The target is a HicB-like antitoxin domain-containing protein from Enterocloster bolteae.

Target sequence: MTFTYPAVFTPHKNDKGYHVTFPDLQCCEADGPDLEDAVEHAREAAYNWLYLEIEEKTFEFPPQTHMEDIRLEEGEFLKHIMVTVKLLPDND

Starting antibody Fv, numbered sequentially along each chain: VH: QVQLKESGPGLVAPSQSLSITCTVSGFSLRSYQVHWVRQPPGKGLEWLGVIWPVGYTKYNSALMSRVSISKDNSKSQVFLKMKSLQTDDTAMYYCARILHGRRRGAGTLYYWGQGTSVTVSS VL: QAVVTQESALTTSPGETVTLTCRSSTGAVTSRRSANWVQEKPDHLFTGLIGGTLNRIPGVPARFSGSLIGDKAALTITGAQTEDEAIYFCALRYLSHWVFGGGTKLTVL

Predicted structure:
């Protein structure tokens, strides 16, 4: 299954890195020393978050918040993060 | 059931290095970040750093020259290493994990190990 | 360098309402800079009480509440009990970094 969620990128104060949060995925977060790493770490964080929801057998995935409804602080920006989660019974 | 347990040397001489192991159970280190915190005797808590599932680390800026965190996912172990210990590094050392998901208070350091005592004695 | 400031000690009596405060030297408590409250009892028994500034963690007694008073976080105990005698740490969480206050020792007569 493929999921897409908006992610908020917050620049680090003292380097070129970013912290990443997901408005729709409570406590899903990532960090990286540059934008490319932050995006990859964010994709992996979202994957893990969604995988844990599948492991708990809830299967209730949050809807996406429209980007226009997401409040940003100074210096922040949005990117859509797409992840593919494989629904495999062999992870048992 | 989520559990964390620290194991360390107890007594360390000044200028030597410290290694503490956090052994976790009930969750995967591939899915959760782990934090290290210490408490000097009779004093408050000090955050030391974090390791993310991908292996990325961040540290308390006041200590980052002396602290490193690593892990072995297959052994369910997180390692704290500190070099150049002094007597003011004497503390209880804890590993902790966040509360996950849609629960109220998620993201807080909810799961704590019992702590391990480290004494740096001249 | 962020510093989190708490009262060093407070005294209350059973049945009274007491409020502990938490202030940052370098940033207001906001949606990005959340306050978390942790209780320490003897021997190093840590219990989380409040996360995300306002949210009582499941299983925590209803007498504990988190609030925002101006740019400071507050922990209120409504009807304090003798077992609430403990040290209370405020921790500011910002982007997975944590800064702890010095703790408030609460004495309940």
């Amino acid at each position: 299954m493929t999921f897409t969620y908006p992610a908020v990128f917050t620049p680090h104060k003292n380097d070129k890195g970013y912290h990443v949060t997901f408005p729709d995925l409570q406590c899903c977060e990532a960090d990286g020393p540059d934008l490319e790493d932050a995006v990859e770490h964010a994709r992996e964080a979202a994957y893990n978050w969604l995988y844990l929801e599948i492991e708990e057998k809830t299967f209730e995935f949050p809807p996406q918040t429209h980007m226009e409804d997401i409040r940003l602080e100074e210096g922040e920006f949005l990117k859509h993060i797409m992840v593919t989660v494989k629904l495999l019974p062999d992870n048992d | 059931q989520v559990q964390l347990k620290e194991s360390g040397p107890g007594l360390v001489a000044p200028s030597q290095s410290l290694s503490i192991t956090c052994t976790v159970s009930g969750f995967s280190l591939r899915s959760y970040q782990v934090h290290w915190v210490r408490q000097p005797p009779g004093k408050g808590l000090e955050w030391l750093g974090v390791i993310w599932p991908v292996g990325y680390t961040k540290y308390n800026s006041a200590l980052m020259s002396r602290v490193s965190i690593s892990k072995d996912n297959s052994k369910s172990q997180v390692f704290l290493k500190m070099k150049s210990l002094q007597t003011d590094d004497t503390a209880m050392y804890y590993c902790a994990r966040i509360l996950h998901g849609r629960r109220r208070g998620a993201g807080t350091l909810y799961y704590w190990g019992q702590g391990t005592s480290v004494t740096v004695s001249s | 360098q962020a510093v989190v400031t708490q009262e060093s000690a407070l005294t209350t009596s059973p049945g009274e309402t007491v409020t502990l405060t938490c202030r940052s030297s370098t940033g207001a408590v906001t949606s990005r800079r959340s306050a978390n409250w942790v209780q320490e009892k003897p021997d190093h028994l840590f219990t989380g009480l409040i996360g995300g500034t306002l949210n009582r963690i499941p299983g925590v007694p209803a007498r504990f509440s988190g609030s925002l008073i101006g740019d400071k976080a507050a922990l209120t105990i409504t009807g304090a009990q003798t077992e609430d005698e403990a040290i209370y740490f405020c921790a500011l969480r910002y982007l997975s970094h944590w800064v702890f206050g010095g703790g408030t020792k609460l004495t309940v007569l």

Every structure and every change in binding here is computed rather than measured.

In the first round, for the heavy S31A variant, the predicted strength of binding persists. Serine rests against target L52, whereas alanine only grazes L52 and N48. The pose shifts, and light R32 gains a hydrogen bond to the backbone of target R71, perhaps compensating. The starting sequence remains the working design.

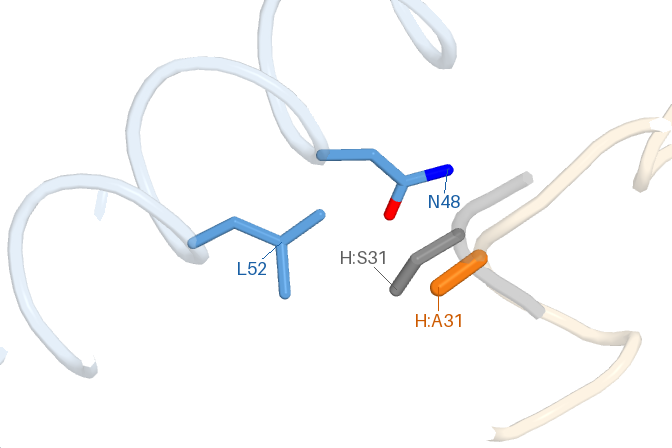
Heavy S31A near target N48 and L52, with the old side chain gray, the new one orange and target residues blue. The close-ups each come from a single predicted structure, whose polar contacts are dashed; only those that persist from model to model count as bonds in the text.

If heavy Y56K goes ahead, the working design is expected to be matched as a binder. Tyrosine hydrogen-bonds to target D31 and lies against D31, G32, P33 and H41. Lysine makes no lasting contact, while light R93 picks up target C27. The contacts do not explain why losing so much costs so little. Tyrosine stays.

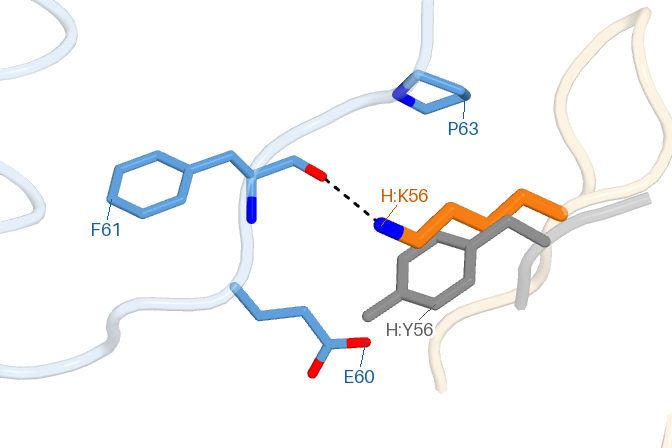
Heavy Y56K, with the old binder laid onto the new pose and target E60, F61 and P63 drawn.

Against the target, the form with heavy K58H, light R93M and light S96D is predicted to perform far worse than the working design. No reliable pose emerges. Heavy K58 and light R93 normally form salt bridges with target D31 and E29. Removing both charges while adding an acid near E29 plausibly spoils the electrostatic match, so the set is dropped.

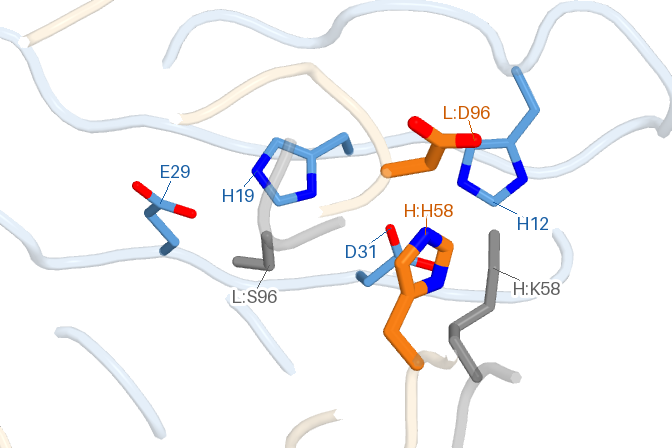
Heavy K58H and light S96D with target H12, H19, E29 and D31.

For heavy S31K, heavy R102S and light R32Y together, the computed change in binding is a decrease. Light R32 gives up its salt bridge to target E76, heavy S31 its fit against target L52, and heavy R102 only glancing contacts. The new pose is uncertain, and no single substitution can be blamed. None is kept.

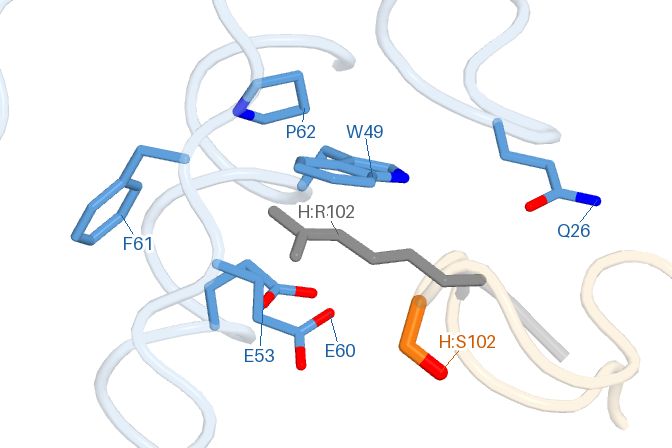
Heavy R102S with target Q26, W49, E53, E60, F61 and P62.

For the heavy P53I variant, the predicted strength of binding grows. Proline only brushes target N48, but isoleucine packs against this helix residue. The pose shifts, and heavy W52 gains contact with target H19, E29 and A30. The branched side chain seems to seat the whole loop better, and it enters the working design.

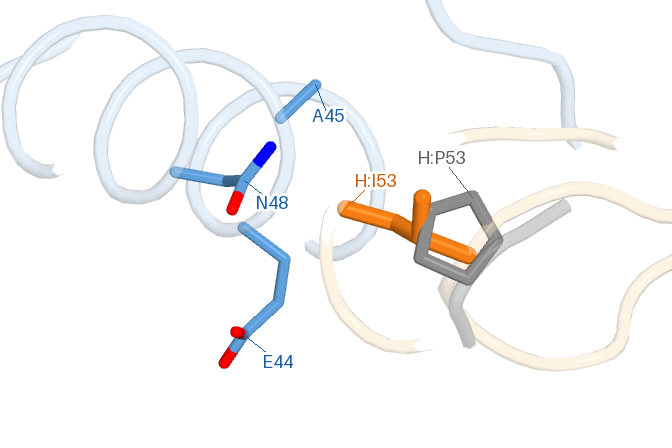
Heavy P53I beside target E44, A45 and N48.

If heavy W52F goes ahead, the working design is expected to be outperformed. Tryptophan covers target H19, E29, A30 and D31, while phenylalanine keeps only E29 and D31. The smaller ring may fit these strands more comfortably, though the contacts alone do not show why. Phenylalanine is carried forward.

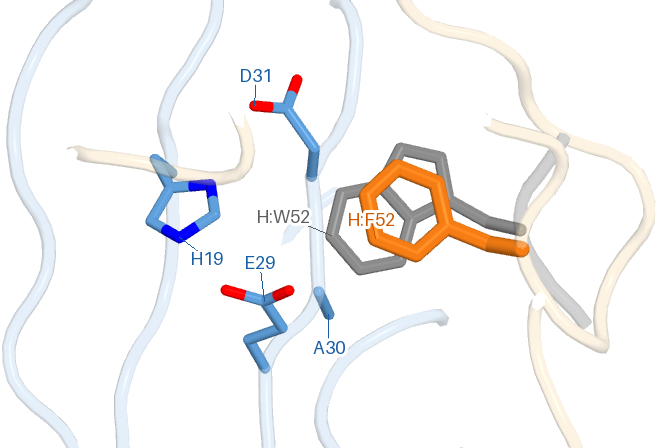
Heavy W52F against target H19, E29, A30 and D31.

The form with heavy Y32M, Y56V and G105L is predicted to perform far worse than the working design. It cannot be placed with confidence. The two tyrosines normally cover target L52 and the patch around target P33, and the glycine skims target Q26. Lost aromatic surface or crowding could be responsible, although lysine was tolerated at heavy 56 earlier. The set is discarded.

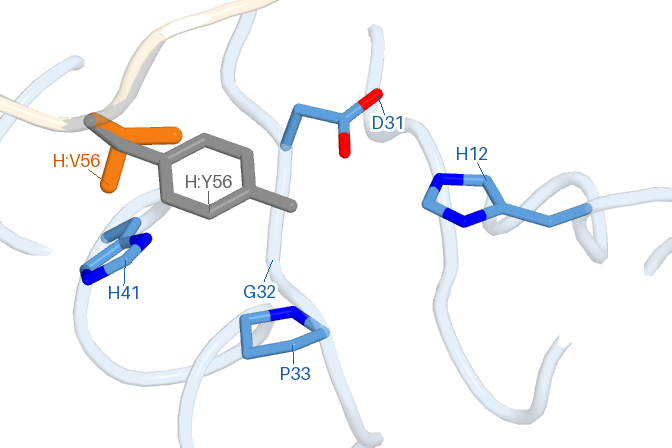
Heavy Y56V laid onto the earlier design's pose, with target H12, D31, G32, P33 and H41.

For heavy S31A, now tried on the current working design, the computed change in binding is a decrease. Both residues touch target L52 and hydrogen-bond through the backbone to target N48. Elsewhere, light R33 comes close to target K13, a possible repulsion. A substitution that was neutral in one background can cost in another, and serine stays.

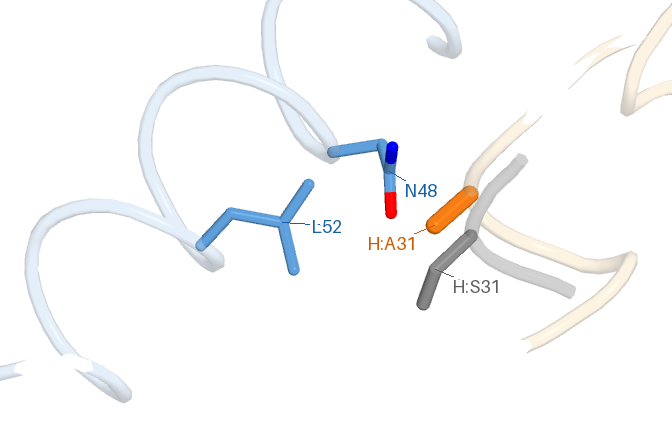
Heavy S31A with target N48 and L52.

For the heavy Q33K variant, the predicted strength of binding shrinks sharply. Glutamine hydrogen-bonds to target E29, and lysine leaves no dependable pose. An opposite charge looks attractive, but light R93 already pairs with E29, and a second long cation may crowd the site. It is set aside.

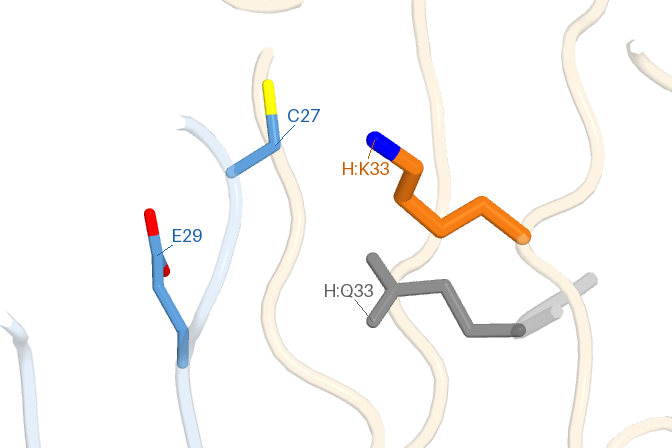
Heavy Q33K near target C27 and E29.

If heavy Q33N, heavy A106G and light R93Y go ahead, the working design is expected to be surpassed. Asparagine gives up the hydrogen bond to target E29, and glycine trades packing on target Q26 for a backbone hydrogen bond. Tyrosine replaces the salt bridge to E29 with a hydrogen bond and lies against target C27 and E29. Light S96 also bonds to E29, while heavy K58 gains a bond to target H19. Neutral partners appear to serve E29 well, but the credit cannot be divided. All three are kept.

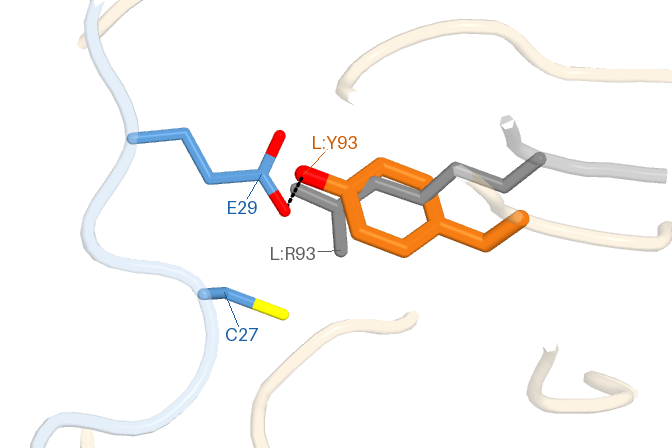
Light R93Y against target C27 and E29.

Against the target, the light S96A form is predicted to perform on a par with the working design. Serine's side-chain and backbone hydrogen bonds to target E29 disappear, as do two bonds elsewhere. Heavy R102 gains a salt bridge to target E53, which may offset these losses. Serine is retained.

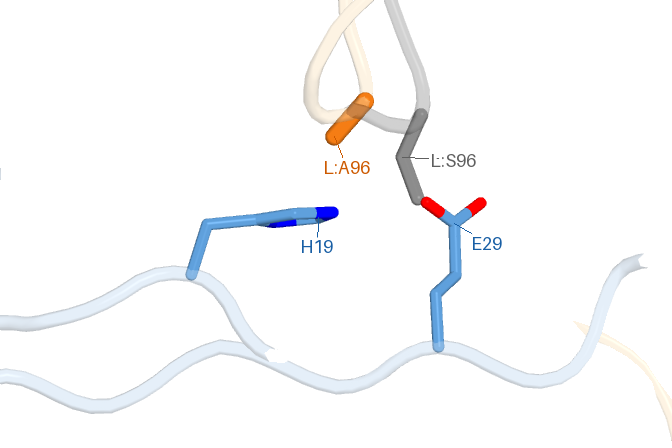
Light S96A near target H19 and E29.

For light L95F with light S96R, the computed change in binding is a large decrease. Leucine normally sits against target T10 and H19, and serine bonds to target E29. The variant has no trustworthy pose, perhaps because two larger neighbors cannot fit against these strands. Neither is adopted.

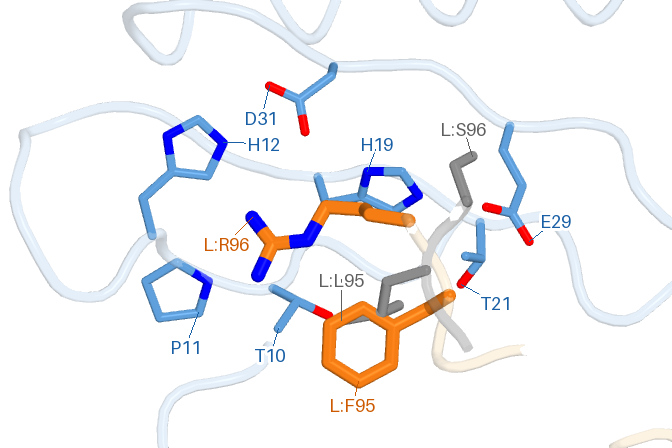
Light L95F and S96R laid onto the earlier design's pose, with target T10, H19, E29 and nearby residues.

For the variant with heavy R30T and heavy I98P, the predicted strength of binding falls steeply. The original residues only graze target N48 and C27, respectively, so lost contacts hardly explain why the pose becomes uncertain. Proline restricts the backbone and may distort the base of CDR-H3. The working design stands.

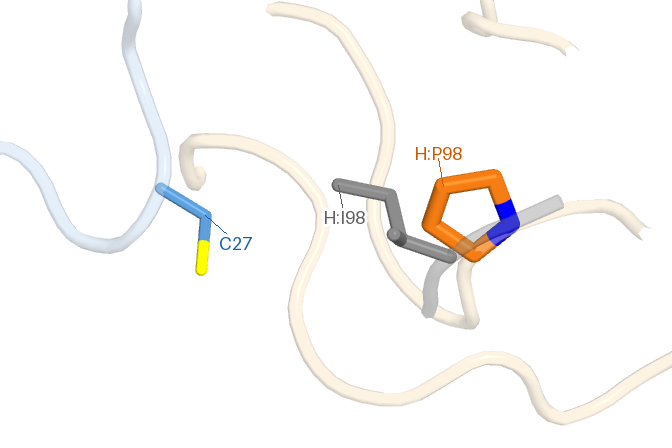
Heavy I98P laid onto the earlier design's pose, near target C27.

If heavy G106D and light L95D go ahead, the working design is expected to remain much the better binder. Heavy D106 touches target C27 but loses glycine's backbone bond to target Q26. Light D95 keeps contact with target H19, loses T10 and approaches target D31, where like charges probably repel. Heavy Y32 and H100 also lose their packing on target L52 and W49.

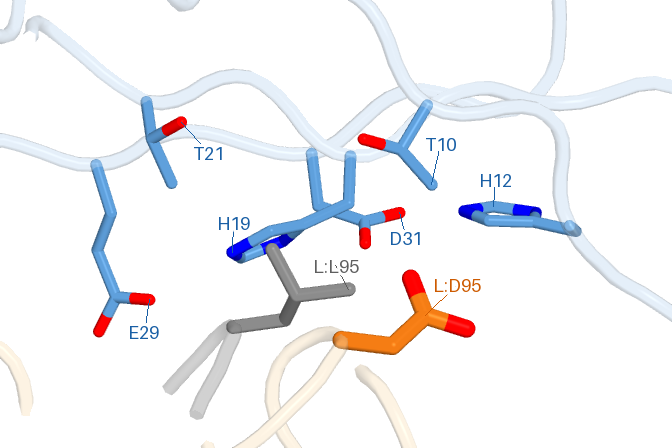
Light L95D among target T10, H12, H19, T21, E29 and D31.

The form with heavy R104G and light W98Y is predicted to perform better than the working design. Glycine gives up a salt bridge to target E56 and only skims target Q26, and heavy G106 loses its backbone bond to Q26. Neither residue at light 98 holds a steady target contact. The contacts do not explain the gain, which might come from loop shape or chain pairing. Both are carried forward.

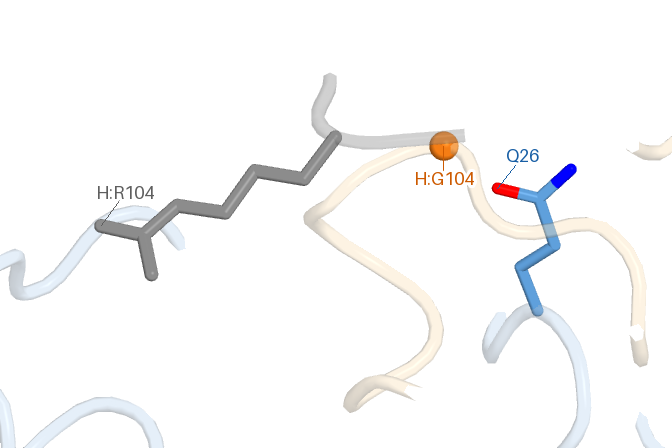
Heavy R104G near target Q26, with the old binder laid onto the new pose.

For heavy I98P, heavy G106A and light L95R together, the computed change in binding is a large decrease. Proline loses a faint contact with target C27, alanine grazes C27 as glycine does, and arginine still packs against target T10 and H19. Hydrogen bonds from heavy K58 to target H19 and from light Y94 to target E73 vanish. Proline is again suspect, though never tested alone. The set is dropped.

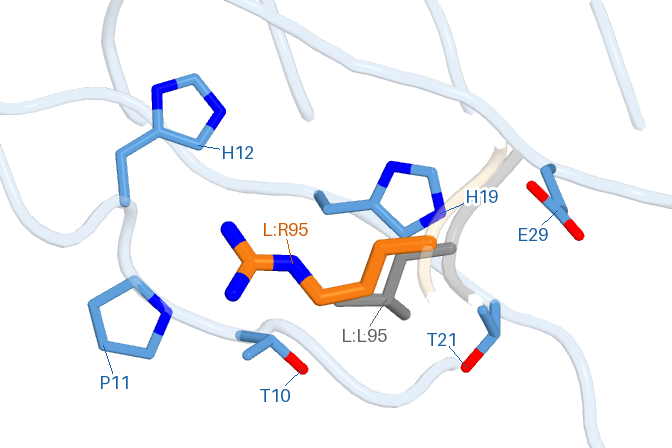
Light L95R with target T10, P11, H12, H19, T21 and E29.

For the heavy V54T variant, the predicted strength of binding holds steady. Threonine resembles valine in shape and likewise packs against target H41 and E44, so the hydroxyl apparently adds little. Valine stays.

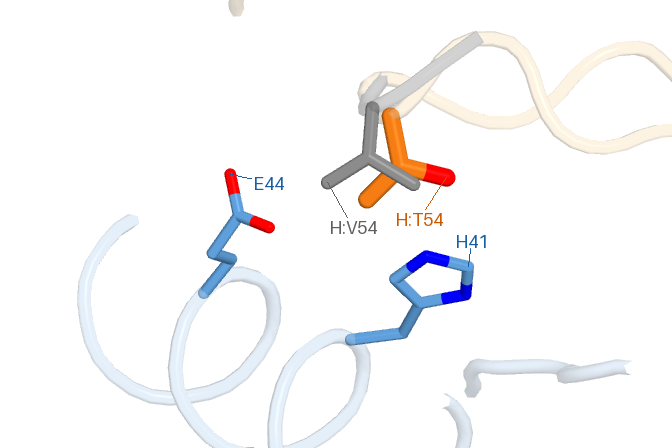
Heavy V54T against target H41 and E44.

The best design overall carries heavy Q33N, W52F, P53I, R104G and A106G, with light R93Y and W98Y. Its modelled interface is confident, and it is predicted to bind far better than the start.

Final sequence: VH: QVQLKESGPGLVAPSQSLSITCTVSGFSLRSYNVHWVRQPPGKGLEWLGVIFIVGYTKYNSALMSRVSISKDNSKSQVFLKMKSLQTDDTAMYYCARILHGRRGGGGTLYYWGQGTSVTVSS VL: QAVVTQESALTTSPGETVTLTCRSSTGAVTSRRSANWVQEKPDHLFTGLIGGTLNRIPGVPARFSGSLIGDKAALTITGAQTEDEAIYFCALYYLSHYVFGGGTKLTVL

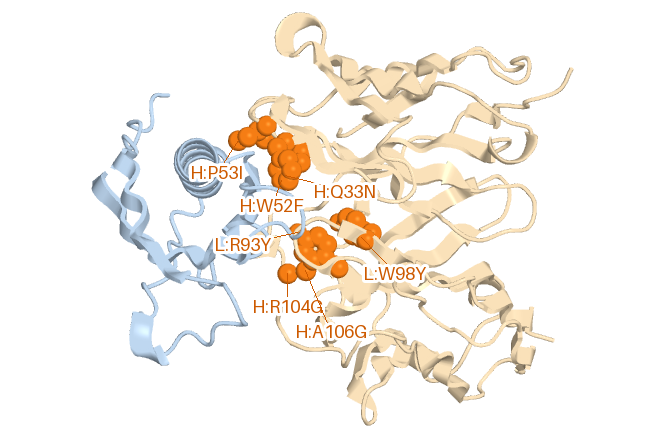
The final complex, with the target pale blue, the binder pale orange and the changed side chains as orange spheres.

Along the target's helix, the predictions favor isoleucine at heavy 53 against N48 and a small branched residue at heavy 54 against H41 and E44. Heavy S31, Y32 and H100 cover target L52, with H100 also bonding to target W49 and E53. On the strands, they favor phenylalanine at heavy 52, while light L95 rests on target T10 and H19, and light Y93 and S96 hydrogen-bond to target E29. Heavy Y56 covers the patch around target P33, though it proved replaceable early on.

Positive charge pairs with the target's acids: heavy K58 with D31, heavy R102 with E53, and light R32 and R33 with E73 and E76. Not every salt bridge is needed, since those from light R93 and heavy R104 disappear in improved designs.

The clearest thing to avoid is lysine at heavy 33. On the weaker evidence of combined substitutions, the predictions also disfavor acids near target E29 and D31, added bulk at light 95 and 96, and proline at heavy 98.